User: What is the target, and where does the binder sit?

Expert: It is a four-helix bundle protein from Candidatus Brocadiales, possibly one domain of a longer chain. The site is a mostly helical surface with hydrophobic side chains flanked by charged ones.

User: The target sequence is: MNDFRDLIVWQKAMGLFEDVVKDAEKFPNTEVSRIISNQVLRSVSSVSANIAEGYGRRKGKEYEQYLYISRGSANESIDWYEKLKRLNYIS

The starting minibinder, of 86 residues, is: MTLEEYKKAAAKALAALTKYEKILKKLKKADKKGKLPKSEILYKEAVFIYILLTKLIDYENYHKSHGISRDEVPPEAKKYLYGDDD

Modelled complex:
């Protein structure tokens, strides 16, 4: 049975999400940190979510649209990692 | 681009992705021992996902434009782009 969970890219996106959750648990216990964690987790979770949504539409032209959105979220996640590094939340 | 040229380019891209994935697996093992910056591991994971999505988009565009079905994709590439399909 083929579904989006068989996609290597989806599996990697879920792995990234899990790794980020673990990192976020180590962030400082401050209001700023909670705001940042919310945004980082939203960004990373959107990567896998849009892959799954696009997979359901793969027979039409919408698959590409969701893959582009997912790739944009991957870039946003990279941008957040640069921010976290500069704030010394991660090493 | 001919179908043969497309298949050759796809195999070359797959080889590069496979090599990058092996590097990531080694880095994650070293990270569990506390030897690497966490940001470098997570950054590289995000970049790998970005590259995979780019290649999946490129393949979907090529297949639709040239009338080539996903079943005509080389078996090695199908695994990375569409999942295992024994």
């Amino acid at each position: 049975m083929n579904d989006f969970r068989d996609l290597i890219v989806w599996q990697k996106a879920m792995g990234l999400f899990e790794d980020v959750v673990k990192d976020a648990e180590k962030f400082p216990n401050t209001e700023v940190s909670r705001i940042i964690s919310n945004q980082v987790l939203r960004s990373v979770s959107s990567v896998s979510a849009n892959i799954a949504e696009g997979y359901g539409r793969r027979k039409g032209k919408e698959y590409e649209q969701y893959l582009y959105i997912s790739r944009g979220s991957a870039n946003e996640s990279i941008d957040w990692y640069e921010k976290l590094k500069r704030l010394n939340y991660i090493s | 681009m001919t179908l043969e040229e497309y298949k050759k380019a796809a195999a070359k891209a797959l080889a590069a992705l496979t090599k990058y994935e092996k590097i990531l697996k080694k880095l994650k093992k070293a990270d569990k021992k506390g030897k690497l910056p966490k940001s470098e591991i997570l950054y590289k994971e995000a970049v790998f996902i970005y590259i995979l999505l780019t290649k999946l988009i490129d393949y979907e565009n090529y297949h639709k434009s040239h009338g080539i079905s996903r079943d005509e994709v080389p078996p090695e590439a199908k695994k990375y782009l569409y999942g295992d399909d024994d």

How are candidates compared?

Expert: Each makes replacements in the best binder so far, called the reference, and is compared with it. Every structure, gain, loss and tie here is a computed estimate, not a measurement.

User: Binder Lys28 forms a salt bridge with target Asp19, binder Leu42 touches target Leu16, Asp19, Asp23 and Tyr81, and binder Tyr82 grazes target Asp6 and Leu7. Is K28R/L42T/Y82I likely to harm binding?

Expert: No, it is predicted to help, and becomes the reference. The threonine hydrogen-bonds to target Asp23, while the arginine and isoleucine make no lasting contact. New packing elsewhere, including binder Ala46 against target Leu16, may contribute.

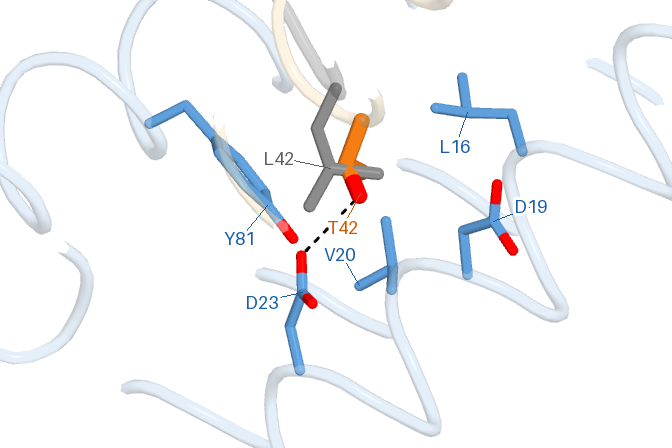
L42T, with the old side chain gray, the new one orange, and target Leu16, Asp19, Asp23 and Tyr81 blue. These views use one predicted model apiece and draw its polar contacts as dashes; the text follows the consensus of the predictions, so the two can differ.

User: Binder Thr42 has that hydrogen bond, while binder Arg28 and Lys55 lack stable partners. Does R28K/T42L/K55L hold the target more tightly?

Expert: Seemingly yes, by prediction, so it is carried forward. Restored binder Leu42 lies against target Asp19, Val20, Asp23 and Tyr81, and the other two positions remain unengaged. Leucine may cover this partly hydrophobic patch better, though its effect is not isolated.

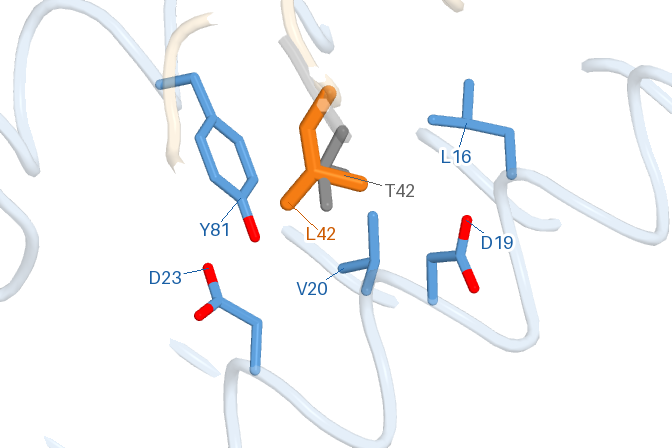
T42L beside target Asp19, Val20, Asp23 and Tyr81.

User: Binder Ile49 nestles against target Lys12, Ala13 and Leu16, binder Asn61 hydrogen-bonds to target Glu64, and binder Asp85 has no regular partner. Is I49Y/N61Y/D85E favourable?

Expert: No, it is predicted to be strongly unfavourable. Binder Tyr49 reaches target Val9, Val47 and Ser70 but leaves Leu16, and binder Tyr61 loses the hydrogen bond. The rings may be too bulky for these places.

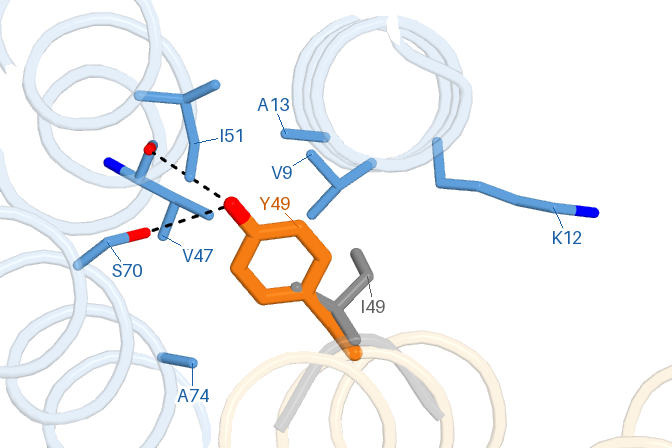
I49Y among target Val9, Lys12, Ala13, Val47 and Ser70.

User: Binder Ile57 rests on target Leu67, Tyr68 and Arg71, while binder Gly67 is an unengaged loop residue. Is I57S/G67N an improvement over the reference?

Expert: No, it is computed to be on par, so the reference stays. The serine keeps target Leu67 and Tyr68 but loses Arg71, and the asparagine adds no contact. Neighbouring binder residues may cover that arginine well enough.

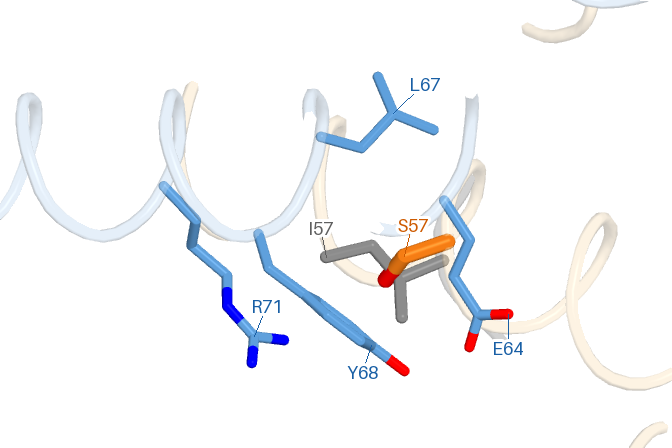
I57S near target Leu67, Tyr68 and Arg71.

User: Binder Phe48 touches target Lys12, binder Leu81 has no stable contact, and binder Gly83 brushes target Asn2. Would F48W/L81D/G83N be worth keeping?

Expert: Not especially; predicted binding barely changes. The tryptophan still meets target Lys12, and the aspartate touches target Leu7 and hydrogen-bonds to the backbone of Ile8. Other packing against that isoleucine disappears, perhaps cancelling the gain.

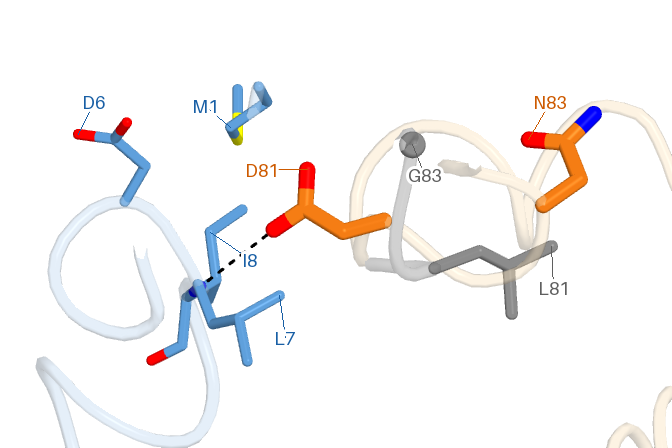
L81D/G83N near target Met1, Asp6, Leu7 and Ile8.

User: Binder Ile49 contacts target Lys12, Ala13 and Leu16, binder Leu56 meets target Val9, and binder Ile82 now touches target Leu7, Tyr55, Arg58 and Tyr63. Is I49K/L56I/I82S likely to be harmful?

Expert: Yes, a large loss is predicted. Binder Lys49 and Ile56 keep their predecessors' neighbours, while the serine trades the loop's packing for a hydrogen bond to target Tyr63. That trade may be costly, as may a positive charge in a hydrophobic spot beside target Lys12.

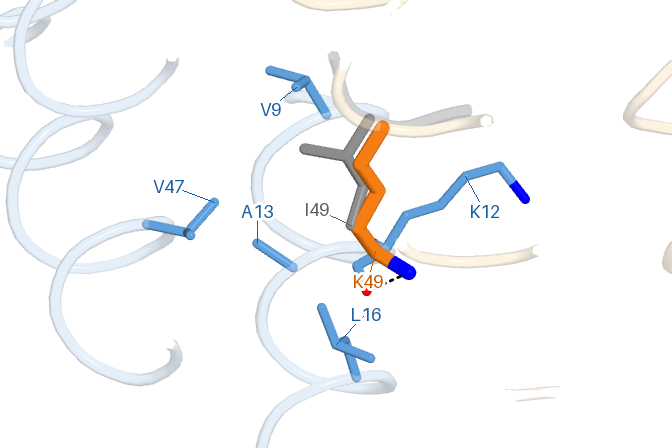
I49K among target Lys12, Ala13 and Leu16.

User: Binder Tyr43 leans on target Ile78, and binder Phe48 on target Lys12. Does Y43I/F48R grip more tightly?

Expert: Seemingly yes; modelled binding improves, and this becomes the reference. The isoleucine sits against target Tyr81 and Glu82, and binder Ser39 gains target Lys85. The arginine touches target Lys12 despite their like charges. Better seating of this end of the binder's second helix is plausible, but neither replacement can be credited alone.

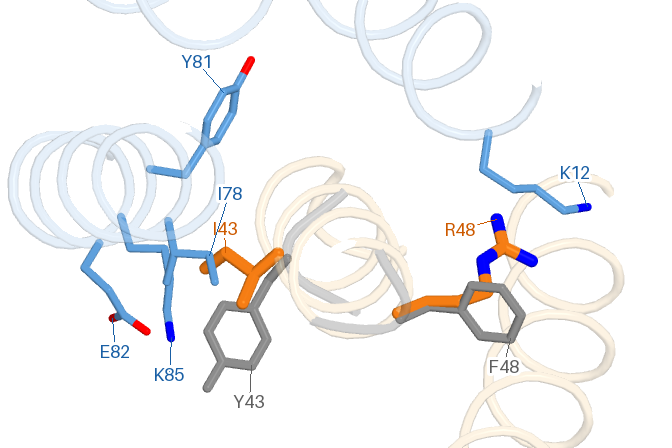
Y43I/F48R with target Lys12, Ile78, Tyr81, Glu82 and Lys85.

User: Binder Glu45 lies near the like-charged target Asp19, and binder Thr54 and Asn61 hydrogen-bond to target Arg71 and Glu64, respectively. Is E45V/T54D/N61K a favourable change?

Expert: No, the prediction is unfavourable. The valine meets target Leu16, the aspartate forms a salt bridge with target Arg71, and the lysine engages target Glu64 and Tyr68. These look helpful, so the contacts do not explain the loss.

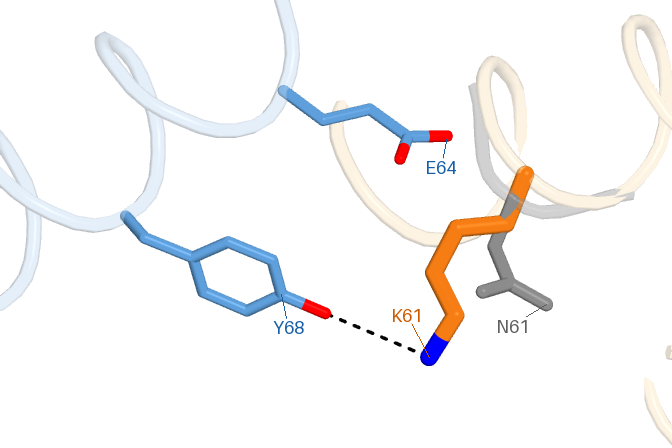
N61K beside target Glu64 and Tyr68.

User: Binder Tyr50 lies against target Arg71 and Asn75, binder Thr54 bonds to the same arginine, and binder Asp84 pairs with target Arg58. Does Y50E/T54L/D84P improve on the reference?

Expert: No, it is predicted to be level. The glutamate forms a salt bridge with target Arg71 and the leucine packs alongside, while the proline gives up the loop's salt bridge. Gains and losses may balance.

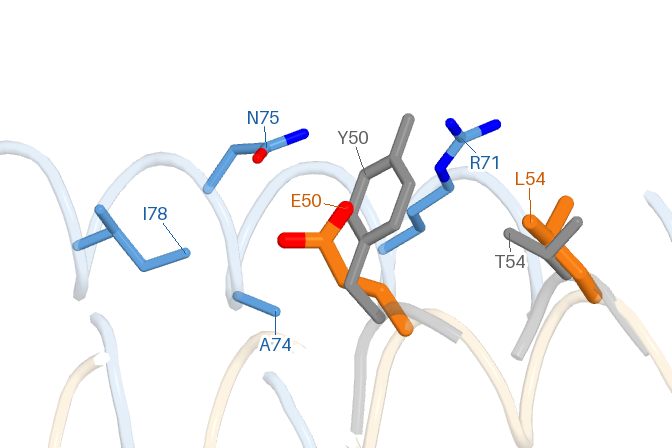
Y50E/T54L near target Arg71, Ala74 and Asn75.

User: Binder Ile49 covers target Lys12, Ala13 and Leu16, and binder Leu53 covers target Val9, Ile51, Ser70 and Arg71. Would I49V/L53A/D85E, which also alters the unengaged binder Asp85, be worth adopting?

Expert: No, predicted binding declines. The valine keeps only target Lys12, and the alanine only target Arg71. The shorter side chains probably leave the hydrophobic centre underfilled.

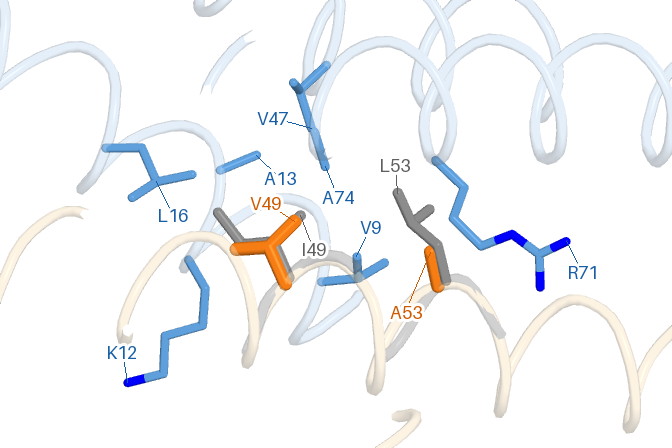
I49V/L53A among target Val9, Lys12, Ala13, Leu16 and Arg71.

User: Binder Tyr50 and Ile57 both touch target Arg71, while binder Ser65 has no lasting partner. Is Y50E/I57S/S65A likely to hurt binding?

Expert: Yes, it is expected to hurt greatly. Target Arg71 gets a salt bridge from the glutamate and a hydrogen bond from the new serine, but binder Asn61 loses its bond to target Glu64. Y50E and I57S each appear in a neutral candidate, so removing both large side chains around the arginine may be the problem.

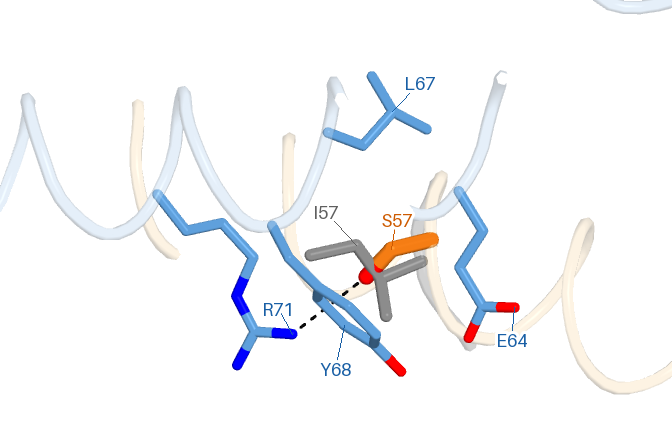
I57S with target Glu64, Leu67, Tyr68 and Arg71.

User: Binder Glu45 is near target Asp19, binder Arg48 touches target Lys12, and binder Leu56 now meets target Leu67. Does E45A/R48K/L56F hold on more tightly?

Expert: Seemingly not; its modelled grip loosens. The alanine only grazes target Leu16, the lysine stays near target Lys12 without packing, and the phenylalanine shifts to target Leu7 and Val9. Keeping the repulsion at binder position 48 while losing its packing may contribute.

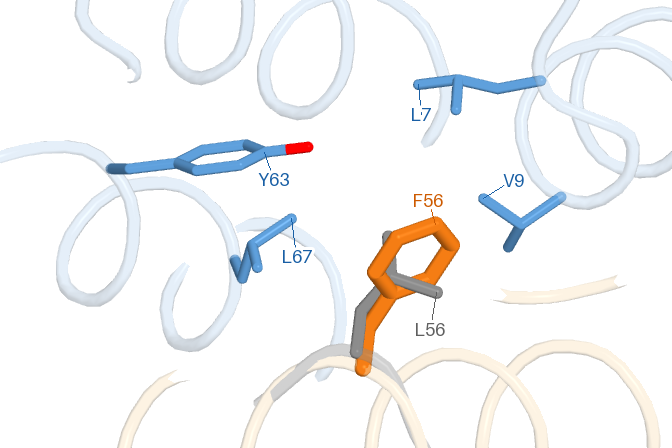
L56F among target Leu7, Val9, Tyr63 and Leu67.

User: Binder Leu56 and Ile57 share target Leu67, the isoleucine also reaches target Tyr68 and Arg71, and binder Lys79 touches target Ile8. Is L56Y/I57T/K79W favourable?

Expert: No, it is computed to be very unfavourable. The tyrosine adds target Leu7 and Val9, the threonine swaps target Arg71 for Glu64, and the tryptophan keeps target Ile8. Since serine can be tolerated at binder position 57, crowding by the new rings may share the blame.

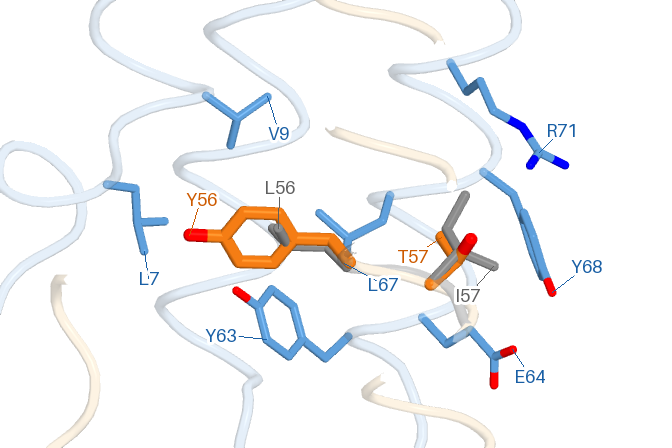
L56Y/I57T near target Leu7, Val9, Glu64, Leu67 and Arg71.

User: Binder Ala46 touches target Ile78, binder Leu53 sits among target Val9, Ile51, Ser70 and Arg71, and binder Asp84 pairs with target Arg58. Is A46M/L53Y/D84I an improvement?

Expert: No, the prediction puts it on par. The methionine adds target Leu16, Ser77 and Tyr81, and the tyrosine hydrogen-bonds to the backbone of target Val47. There seems to be room for both, but lost salt bridges to target Arg58 and Lys85 may offset any benefit.

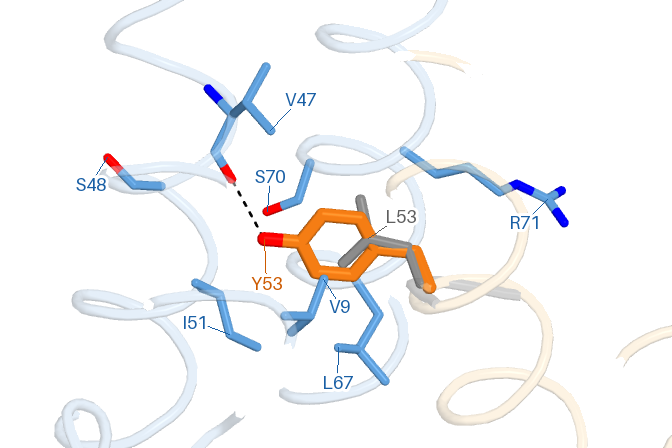
L53Y among target Val9, Val47, Ile51, Ser70 and Arg71.

User: Binder Ala46 meets target Ile78, binder Ile49 meets target Lys12, Ala13 and Leu16, and binder Glu60 meets target Tyr63. Would A46I/I49E/E60F be worth keeping?

Expert: No, binding is expected to decline. The new isoleucine and phenylalanine broaden their contacts, but binder Glu49 leaves target Leu16 for Val9 and Val47. Burying a charge there probably outweighs the extra packing.

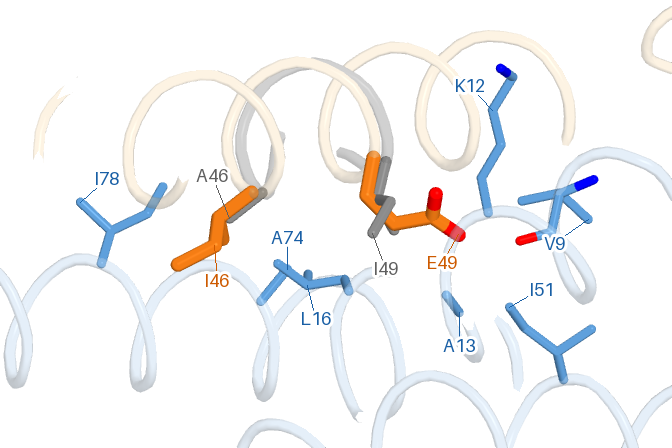
A46I/I49E with target Val9, Lys12, Leu16, Ala74 and Ile78.

User: Binder Leu42 contacts target Leu16, Asp19, Asp23 and Tyr81, binder Ile43 contacts target Tyr81 and Glu82, and binder Ala77 is unengaged. Is L42T/I43Y/A77L likely to be harmful?

Expert: Yes, harm is predicted. The threonine and tyrosine hydrogen-bond to target Asp23 and Glu82, respectively, but the threonine misses target Leu16, and the new leucine finds no partner. This patch may prefer aliphatic packing to added hydrogen bonds, although an earlier candidate improves with binder Thr42 among its replacements.

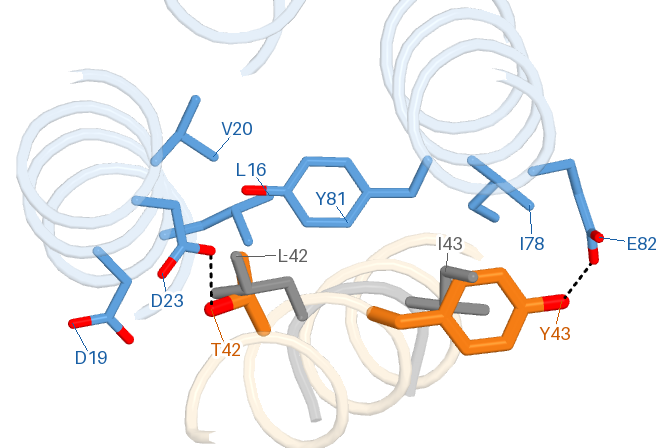
L42T/I43Y beside target Leu16, Asp23, Tyr81 and Glu82.

User: Binder Glu45 and Arg48 face like charges in target Asp19 and Lys12, and binder Asp86 skims target Asn2. Does E45H/R48V/D86A bind more tightly?

Expert: Seemingly not; its predicted grip stays similar. The histidine touches target Gly15 and Leu16 and bonds to the backbone of target Lys12, which the valine also touches. The alanine makes no stable contact. Those like-charge pairings may therefore cost little.

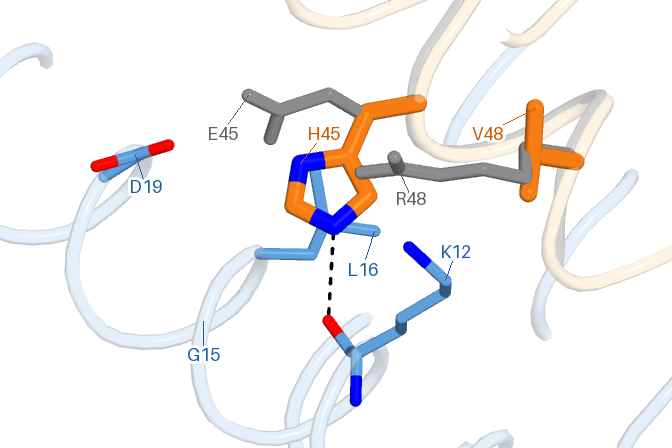
E45H/R48V near target Lys12, Gly15, Leu16 and Asp19.

User: Which candidate is best overall?

Expert: The one that introduces Y43I/F48R. It differs from the start by Y43I/F48R/K55L/Y82I and is predicted to bind far better, with a confidently modelled interface.

Its sequence is: MTLEEYKKAAAKALAALTKYEKILKKLKKADKKGKLPKSEILIKEAVRIYILLTLLIDYENYHKSHGISRDEVPPEAKKYLIGDDD

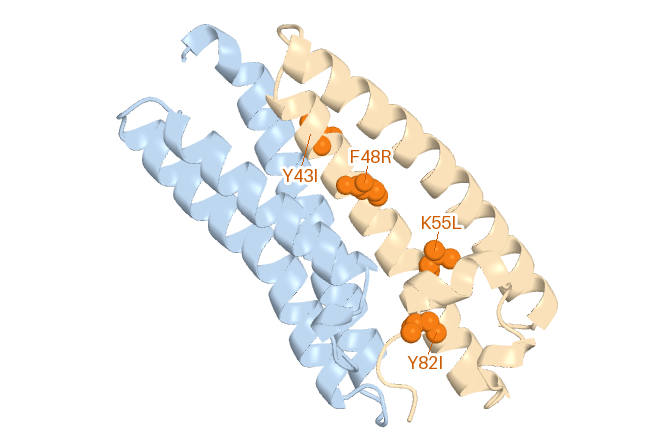
The whole final complex, with the target pale blue, the binder pale orange and side chains that differ from the start as orange spheres.

User: What does this target want from a binder?

Expert: The predictions favour a largely hydrophobic face on the binder's second helix, though grouped replacements make each preference an inference. At its centre, binder Ile49 fits target Lys12, Ala13 and Leu16, and position 53 appears to need leucine or something larger against target Val9 and Ile51. Aliphatic binder Leu42 and Ile43 suit the patch around target Tyr81. Binder Tyr50 and Ile57 flank target Arg71, while binder Thr54 and Asn61 supply neutral hydrogen bonds.

They disfavour candidates that put a charged, aromatic or smaller residue at binder position 49, a ring at 56, tyrosine or lysine at 61, or smaller polar residues at 50 and 57 together. Extra salt bridges and hydrogen bonds are no dependable substitute for that packing.